A nanobody against a putative gamma-glutamylcyclotransferase

The starting design is a 122-residue nanobody that sits against loops and helices of a putative gamma-glutamylcyclotransferase from unclassified Rhodospirillales, mainly through CDR2 and CDR3. Structures and outcomes here are all predictions, not laboratory measurements.

The target, possibly one domain of the protein: MDLFVYGTLMDEDVLRRVIGRPVPSAQIGVAFVDGYRRVYVKDTYFPILVAAEGGQVEGRLITGLGAEAVERLTRFEGRQFQLKRLPVRLARGRTAEVECFMPVMGITATDKEWHPDQWRRRHKRAFLSRLYI

The starting nanobody: QVQLVESGGGSVQPGESLRLSCQASGRSVDLLSMAWYRQAPGKQRELVARISTFGIKSYGDSAWGRFTISRDNTRNTVYLQMTSLNVEDTAVYYCNGEGYSLDDPGDFEEYWGRGTQVTVSS

In silico complex, binder last:
């Protein structure tokens, strides 16, 4: 399975902890989704994608995920999210439809843009200390 | 043993508000994905609201904009604040919790309360 990630799973330490093993760098690439913005979920430090004409979000494409990795990722995301197919732009101008965890319930988004580097500096350590998979 | 006990149900008139409480014991609510479900007579049980272990709140279509789920870790309690109630909100409301077993790693456990009745009538 090929998976687009746009939030905390972009961080290598988070990804390794959730999957239970390192993901080889050859399986991870830069990808973009168009028509979205990445914003904070209300009262949390986590992001969500919201529709936004002309918007673009940089994330990562993780390729070659096996069934055990997918099960762990599904448990990490929880019942509020399900895999949905999403068009993404890849390197060298290529596009593909890939899986992405998207909300299946109403989640209140803010208008505050979420940035991976800010999350890593401010929240990653505390998040990892509470992450038990 | 994890136990969930709902309270705060009752009879109210349309347009009124009600707050449900779910007191947990045996495990901290901030280590569980906590939810409220409801079941009206003759209908399937439906998800009303959920708060994840990471604090992400989400709502079913019937609750969107009117209900708020919250968690108080010091009281080990989850709440459902319901506003603008209407007769279609009449149901038994159930507290739900889920998470990994502390005793058997790999086991995913689900816990249910007995429910509390909410009745909205003029």
């Amino acid at each position: 399975m090929d998976l687009f990630v746009y939030g905390t799973l972009m961080d290598e330490d988070v990804l390794r902890r959730v999957i239970g093993r390192p993901v080889p760098s050859a399986q991870i690439g830069v990808a973009f989704v168009d028509g979205y913005r990445r914003v904070y979920v209300k009262d949390t430090y986590f992001p969500i994608l919201v529709a936004a004409e002309g918007g673009q979000v940089e994330g990562r494409l993780i390729t070659g995920l096996g069934a055990e990795a997918v099960e762990r990722l599904t448990r990490f995301e929880g019942r509020q999210f399900q895999l949905k197919r999403l068009p993404v732009r890849l390197a060298r101008g290529r596009t593909a439809e890939v899986e992405c965890f998207m909300p299946v319930m109403g989640i209140t988004a803010t208008d505050k843009e979420w940035h991976p580097d800010q999350w890593r500096r401010r929240h990653k350590r505390a998040f990892l200390s509470r992450l038990y998979i | 043993q994890v136990q969930l006990v709902e309270s705060g149900g009752g009879s109210v008139q349309p347009g009124e508000s009600l707050r449900l409480s779910c007191q947990a014991s045996g495990r901290s609510v901030d280590l569980l994905s906590m939810a409220w479900y409801r079941q009206a007579p003759g209908k399937q049980r439906e998800l009303v609201a959920r708060i994840s272990t990471f604090g992400i709140k989400s709502y079913g279509d019937s609750a969107w904009g009117r209900f708020t789920i919250s968690r108080d870790n010091t009281r080990n309690t989850v709440y459902l604040q319901m506003t603008s109630l209407n007769v279609e909100d009449t149901a038994v409301y159930y507290c739900n919790g889920e998470g990994y077993s502390l005793d058997d790693p790999g086991d995913f456990e689900e816990y249910w309360g007995r429910g509390t009745q909410v009745t909205v009538s003029s």

Numbering runs sequentially along each chain, without an antibody scheme. In CDR2, F54 and I56 lie on largely hydrophobic target surface, while R50 and S58 meet the target's Q80. In CDR3, E98 and E110 pair with the target's R79, and Y100 meets its R75. Framework residues L47 and W64 rest on the target's loop around M105. Every mutation is in the binder and is made on the best design so far, the baseline.

The first trial is Y100L, in CDR3, where the tyrosine packs against the target's R75 and hydrogen bonds to it. The mutation is predicted to leave binding about the same, so the baseline stays. Leucine only grazes R75, but the binder's G106 gains a backbone hydrogen bond to that arginine, which may compensate.

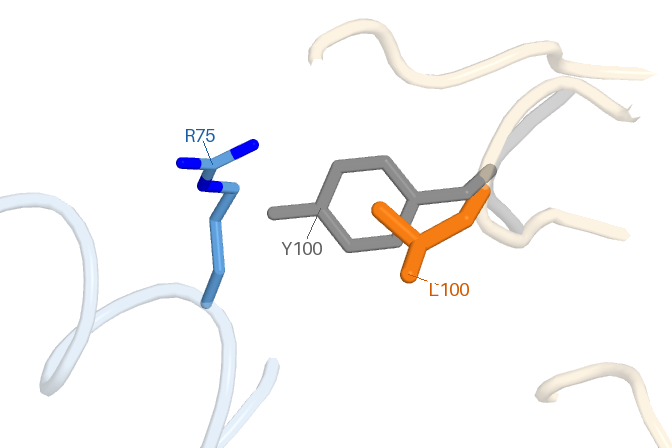
Y100L beside target R75, with the old side chain gray, the new one orange and target residues blue. Here and below, any dashes link polar atoms that lie close in one sampled model; a bond that most other predictions lack is treated as absent in the text.

G55N adds a side chain to a CDR2 glycine that brushes the target's T44. The variant is predicted to perform far worse than the baseline and is dropped. No reliable pose emerges. The loop may need glycine's backbone freedom, or there may be no room beside T44.

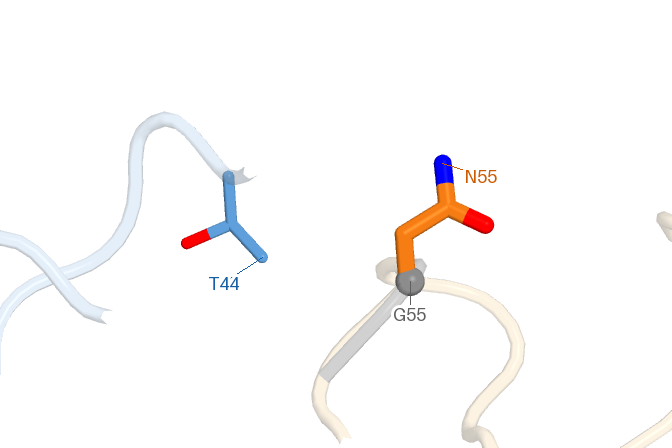
G55N laid onto the baseline's pose, with target T44.

Next come Y59A and G106K. In CDR2, Y59 makes a backbone-to-backbone hydrogen bond with the target's G106, while the binder's own G106, in CDR3, has no steady contact. My guess is that the pair greatly weakens binding, and neither is kept. The complex cannot be placed confidently. Alanine could still make the backbone bond, so the cause may be lost support from the ring or a lysine disturbing CDR3.

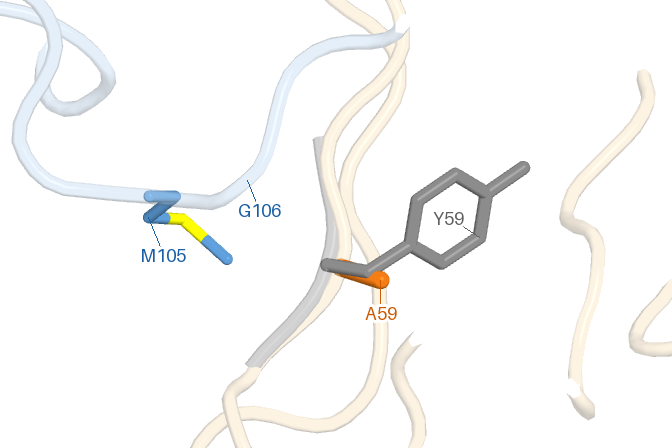
Y59A laid onto the baseline's pose, with target M105 and G106.

S52D replaces a CDR2 serine in light contact with the target's Q80. In the prediction it strongly disfavors complex formation and is discarded. There is no trustworthy pose, but a larger, charged group may be hard to accommodate so near Q80.

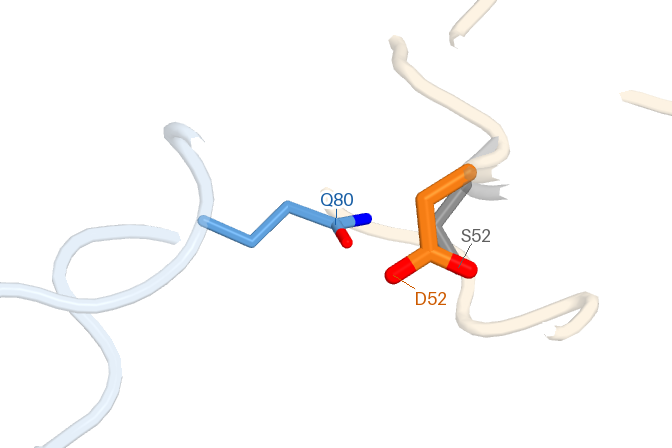
S52D laid onto the baseline's pose, with target Q80.

T53R changes the next CDR2 residue, which has no steady target contact. It is predicted to make a better binder and becomes the baseline. The arginine hydrogen bonds to the backbone of the target's Y132, although the binder's E110 loses its salt bridge with R79. The long side chain probably reaches backbone that threonine cannot.

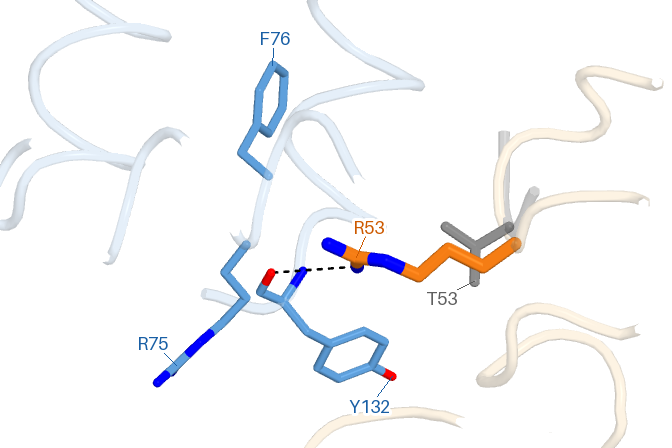
T53R with target R75, F76 and Y132.

F108W enlarges a CDR3 ring that just reaches the target's R79. The variant is computed to perform worse than the baseline, so phenylalanine stays. Tryptophan packs on the target's R75, ordinarily a reasonable partner for an aromatic ring, and the contacts do not explain the decline.

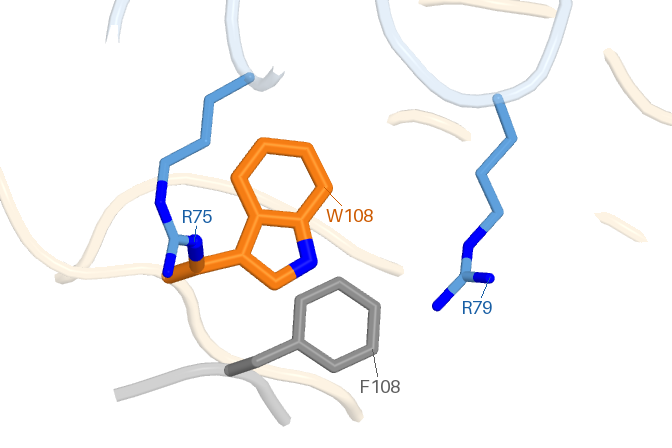
F108W with target R75 and R79.

Another CDR3 trial combines D104N, at a position without steady contact, with F108Y, at the ring that skims the target's R79. I expect the pair to strengthen binding, and both are carried forward. Y108 packs on the target's R75, while N104 still has no regular partner. Tryptophan reached R75 too, so that contact alone is not the explanation. The hydroxyl or the removed charge could matter.

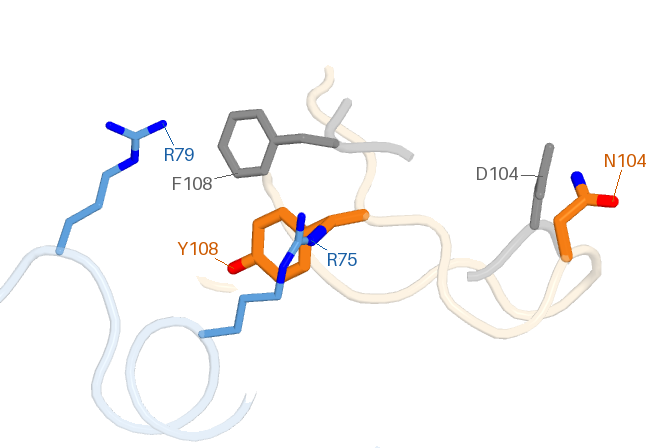
F108Y and D104N, with target R75 and R79.

Y59L and E110W alter the tyrosine whose backbone bonds to the target's G106 and the CDR3 glutamate now only grazing R79. Together they are predicted to disfavor the complex heavily, and the baseline holds. No dependable pose is found. Y59 has again been replaced, but a bulky tryptophan at 110 could equally be responsible.

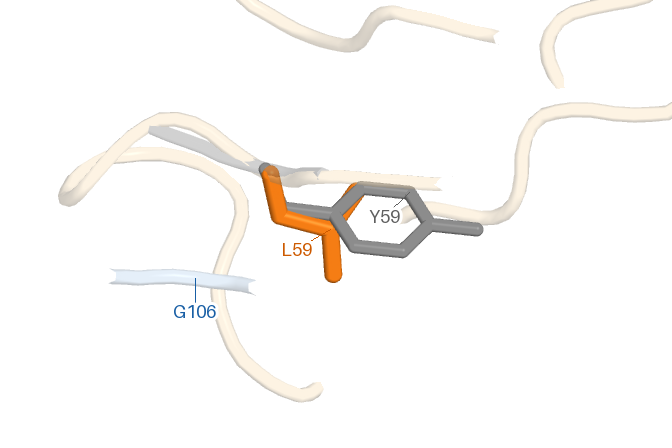
Y59L laid onto the baseline's pose, with target G106.

S52T adds a methyl group near the target's Q80, and E98Q neutralizes the glutamate that packs on its R79 and forms a salt bridge with it. The predicted result is a much poorer binder, which is set aside. Its pose is uncertain. Losing the charge pair is a plausible cause, as is crowding at 52, which would also fit S52D.

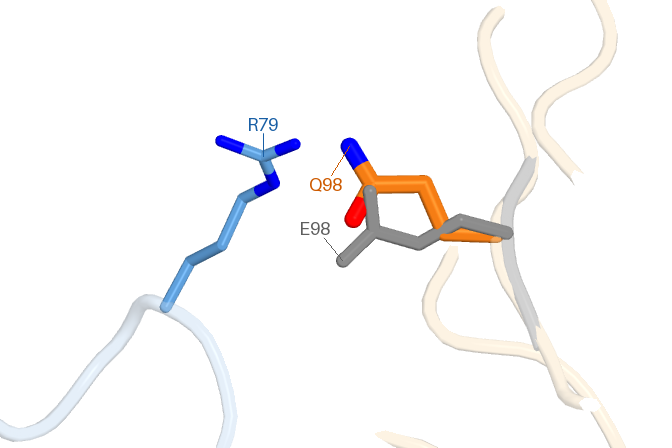
E98Q laid onto the baseline's pose, with target R79.

F54I comes with L102V. The phenylalanine now packs among the target's F46, F76, F127 and L131, whereas L102, in CDR3, has no steady contact. The modelled variant performs far worse and is not kept. I54 retains only F46, V102 brushes the target's Y132, and the binder's R53 loses its bond to the Y132 backbone. Isoleucine probably underfills the aromatic pocket, though the two effects cannot be separated.

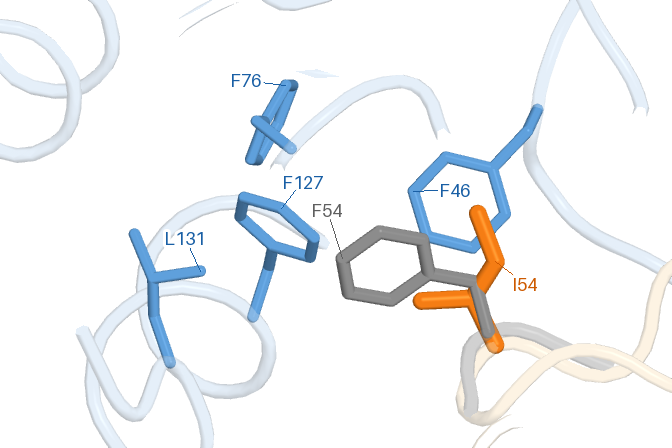
F54I with target F46, F76, F127 and L131.

F54V and Y59N change the ring in that pocket and the tyrosine bonded to the target's G106. My prediction is that they weaken binding severely, so both are dropped. No convincing pose remains. Valine would presumably leave much of the pocket empty, but the change at 59 may also contribute.

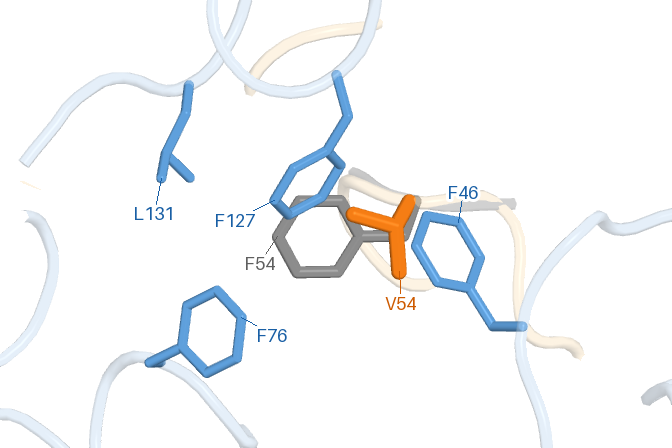
F54V laid onto the baseline's pose, with target F46, F76, F127 and L131.

F54L puts leucine in the same pocket, while L102G removes a side chain with no regular partner. The pair is predicted to disfavor complex formation sharply, leaving the baseline in place. L54 keeps the target's F46 and F127 but misses F76 and L131, and G102 makes no steady contact. Hydrophobicity without a ring's breadth seems insufficient, although glycine might also loosen CDR3.

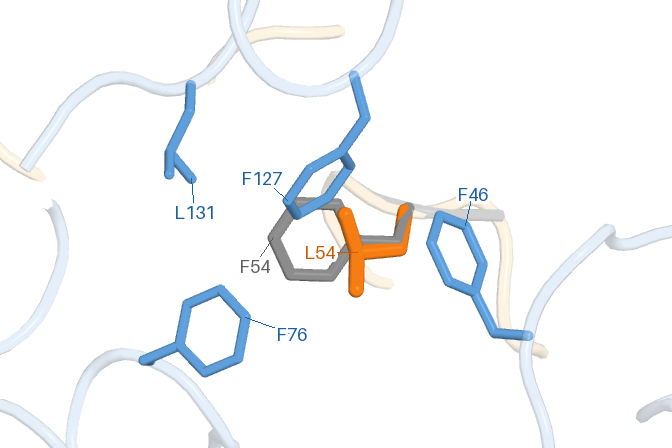
F54L with target F46, F76, F127 and L131.

S33D, in CDR1, and L102E introduce acids at positions without steady target contact. They are predicted to give a better binder and both enter the baseline. D33 lightly touches the target's G78 and E102 its Y132, while the binder's R53 moves its hydrogen bond from the backbone of Y132 to that of R75. Negative charge may suit this arginine-rich surface, though neither acid forms a salt bridge with it.

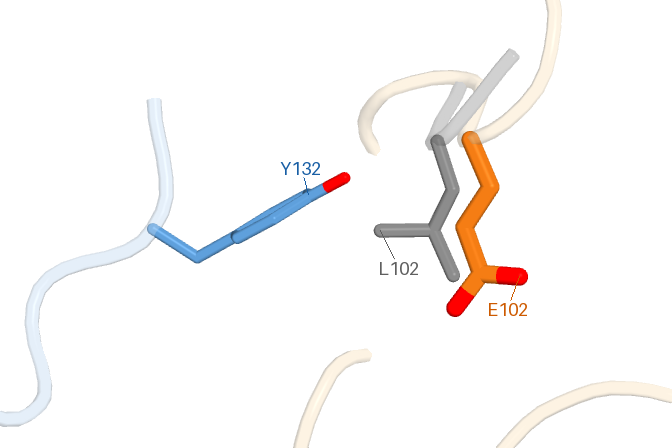
L102E with target Y132.

R53T restores threonine in place of the arginine now bonded to the target's R75 backbone. The variant is expected to perform worse than the baseline, so arginine stays. T53 merely grazes the target's R130. The binder also loses a salt bridge from its D30 to R130 and the packing of F54 on L131, suggesting that R53 helps seat its neighbors.

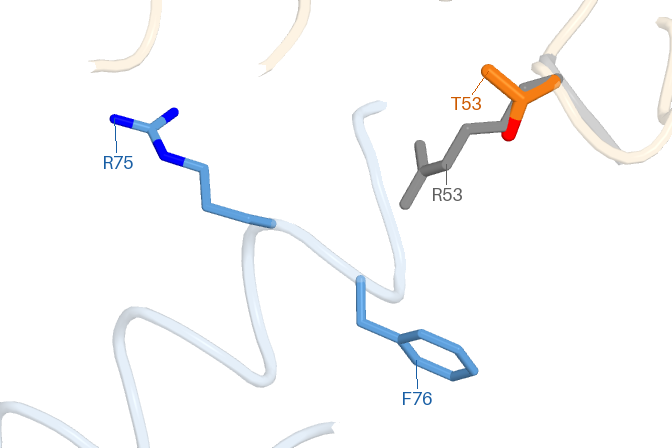
R53T with target R75 and F76.

S58Y replaces the CDR2 serine that packs on the target's Q80 and hydrogen bonds to it. My guess is that it weakens binding greatly, and it is discarded. Tyrosine packs on the target's Q80, V104 and G106, but the serine's hydrogen bond goes, as do the backbone bonds that the binder's R50 and I56 make with Q80 and the packing of R50 there. The ring probably wedges CDR2 away.

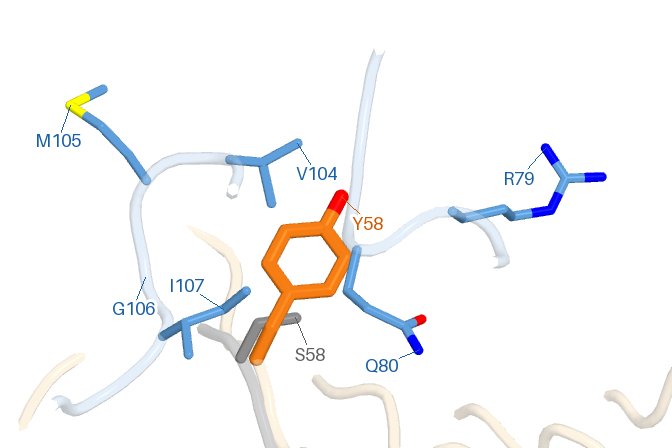
S58Y with target R79, Q80 and V104 through I107.

L31I alters a CDR1 leucine that brushes the target's Y132, and Y108W enlarges the ring resting on its R75. The pair is predicted to favor complex formation and becomes the baseline. I31 packs on Y132 and W108 stays on R75, while the binder's R50 loses its backbone bond to Q80. Since tryptophan fared worse alone earlier, either isoleucine supplies the gain or the altered surroundings now suit the larger ring.

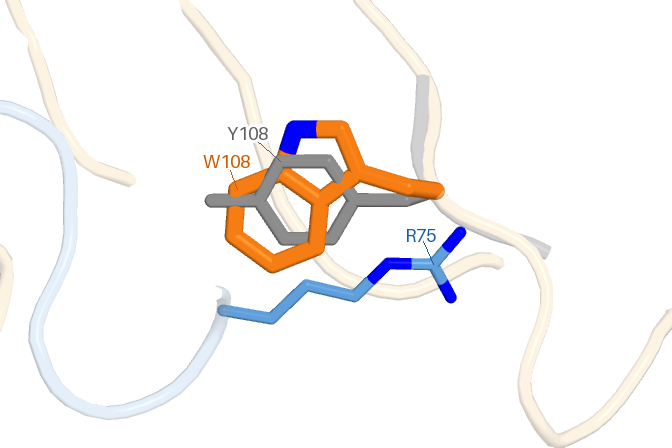
Y108W with target R75.

R50H is paired with F54I. The arginine packs on the target's R79 and Q80, close to R79's like charge, and F54 fills the aromatic pocket. The prediction is a far poorer binder, so the baseline stands. H50 hydrogen bonds to R79 and Q80, the binder's Y37 bonds to R79, and its L47 and S58 pack on the target's M105. Yet I54 again holds only F46, which probably outweighs those gains. R50H alone is untested.

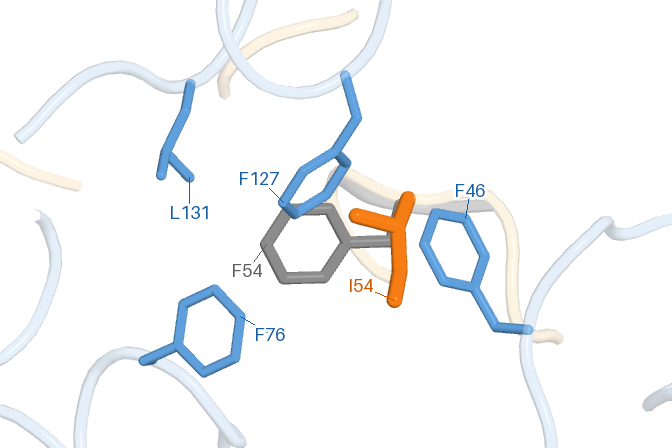
F54I with target F46, F76, F127 and L131.

The best design carries L31I, S33D, T53R, L102E, D104N and F108W. It has a confidently modelled interface and is predicted to bind far better than the start.

Its sequence: QVQLVESGGGSVQPGESLRLSCQASGRSVDILDMAWYRQAPGKQRELVARISRFGIKSYGDSAWGRFTISRDNTRNTVYLQMTSLNVEDTAVYYCNGEGYSEDNPGDWEEYWGRGTQVTVSS

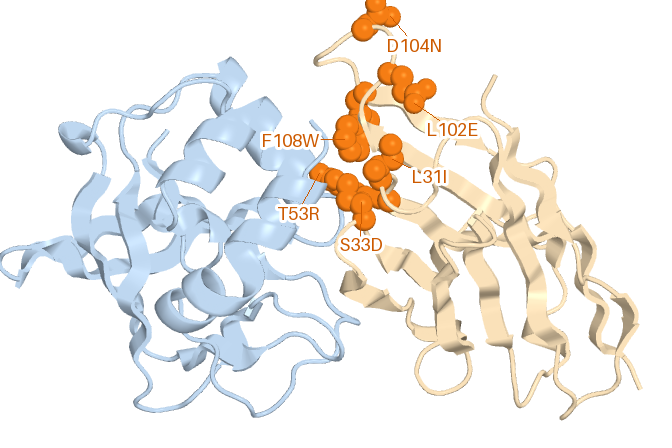
The final complex, target pale blue and binder pale orange, with side chains that differ from the start as orange spheres.

For this target, the predictions favor an interface built on CDR2. They favor phenylalanine at binder position 54, among the target's F46, F76, F127 and L131, and arginine at 53, finally bonded to the backbone of its R75 and F76. Around the target's Q80, the best design keeps hydrophobic I56 and small, hydrogen-bonding S58. It also keeps Y59 against the target's G106 and acidic E98 against its R79, though these were only changed in pairs. At the edges, it sets I31 on the target's Y132 and aromatics at 100 and 108 on its R75, with leucine tolerated at 100 early on. Added acids at 33 and 102 are favored together. The predictions argue against aliphatic replacements for F54, shortening R53 to threonine, and extra bulk at 52, 55 or 58.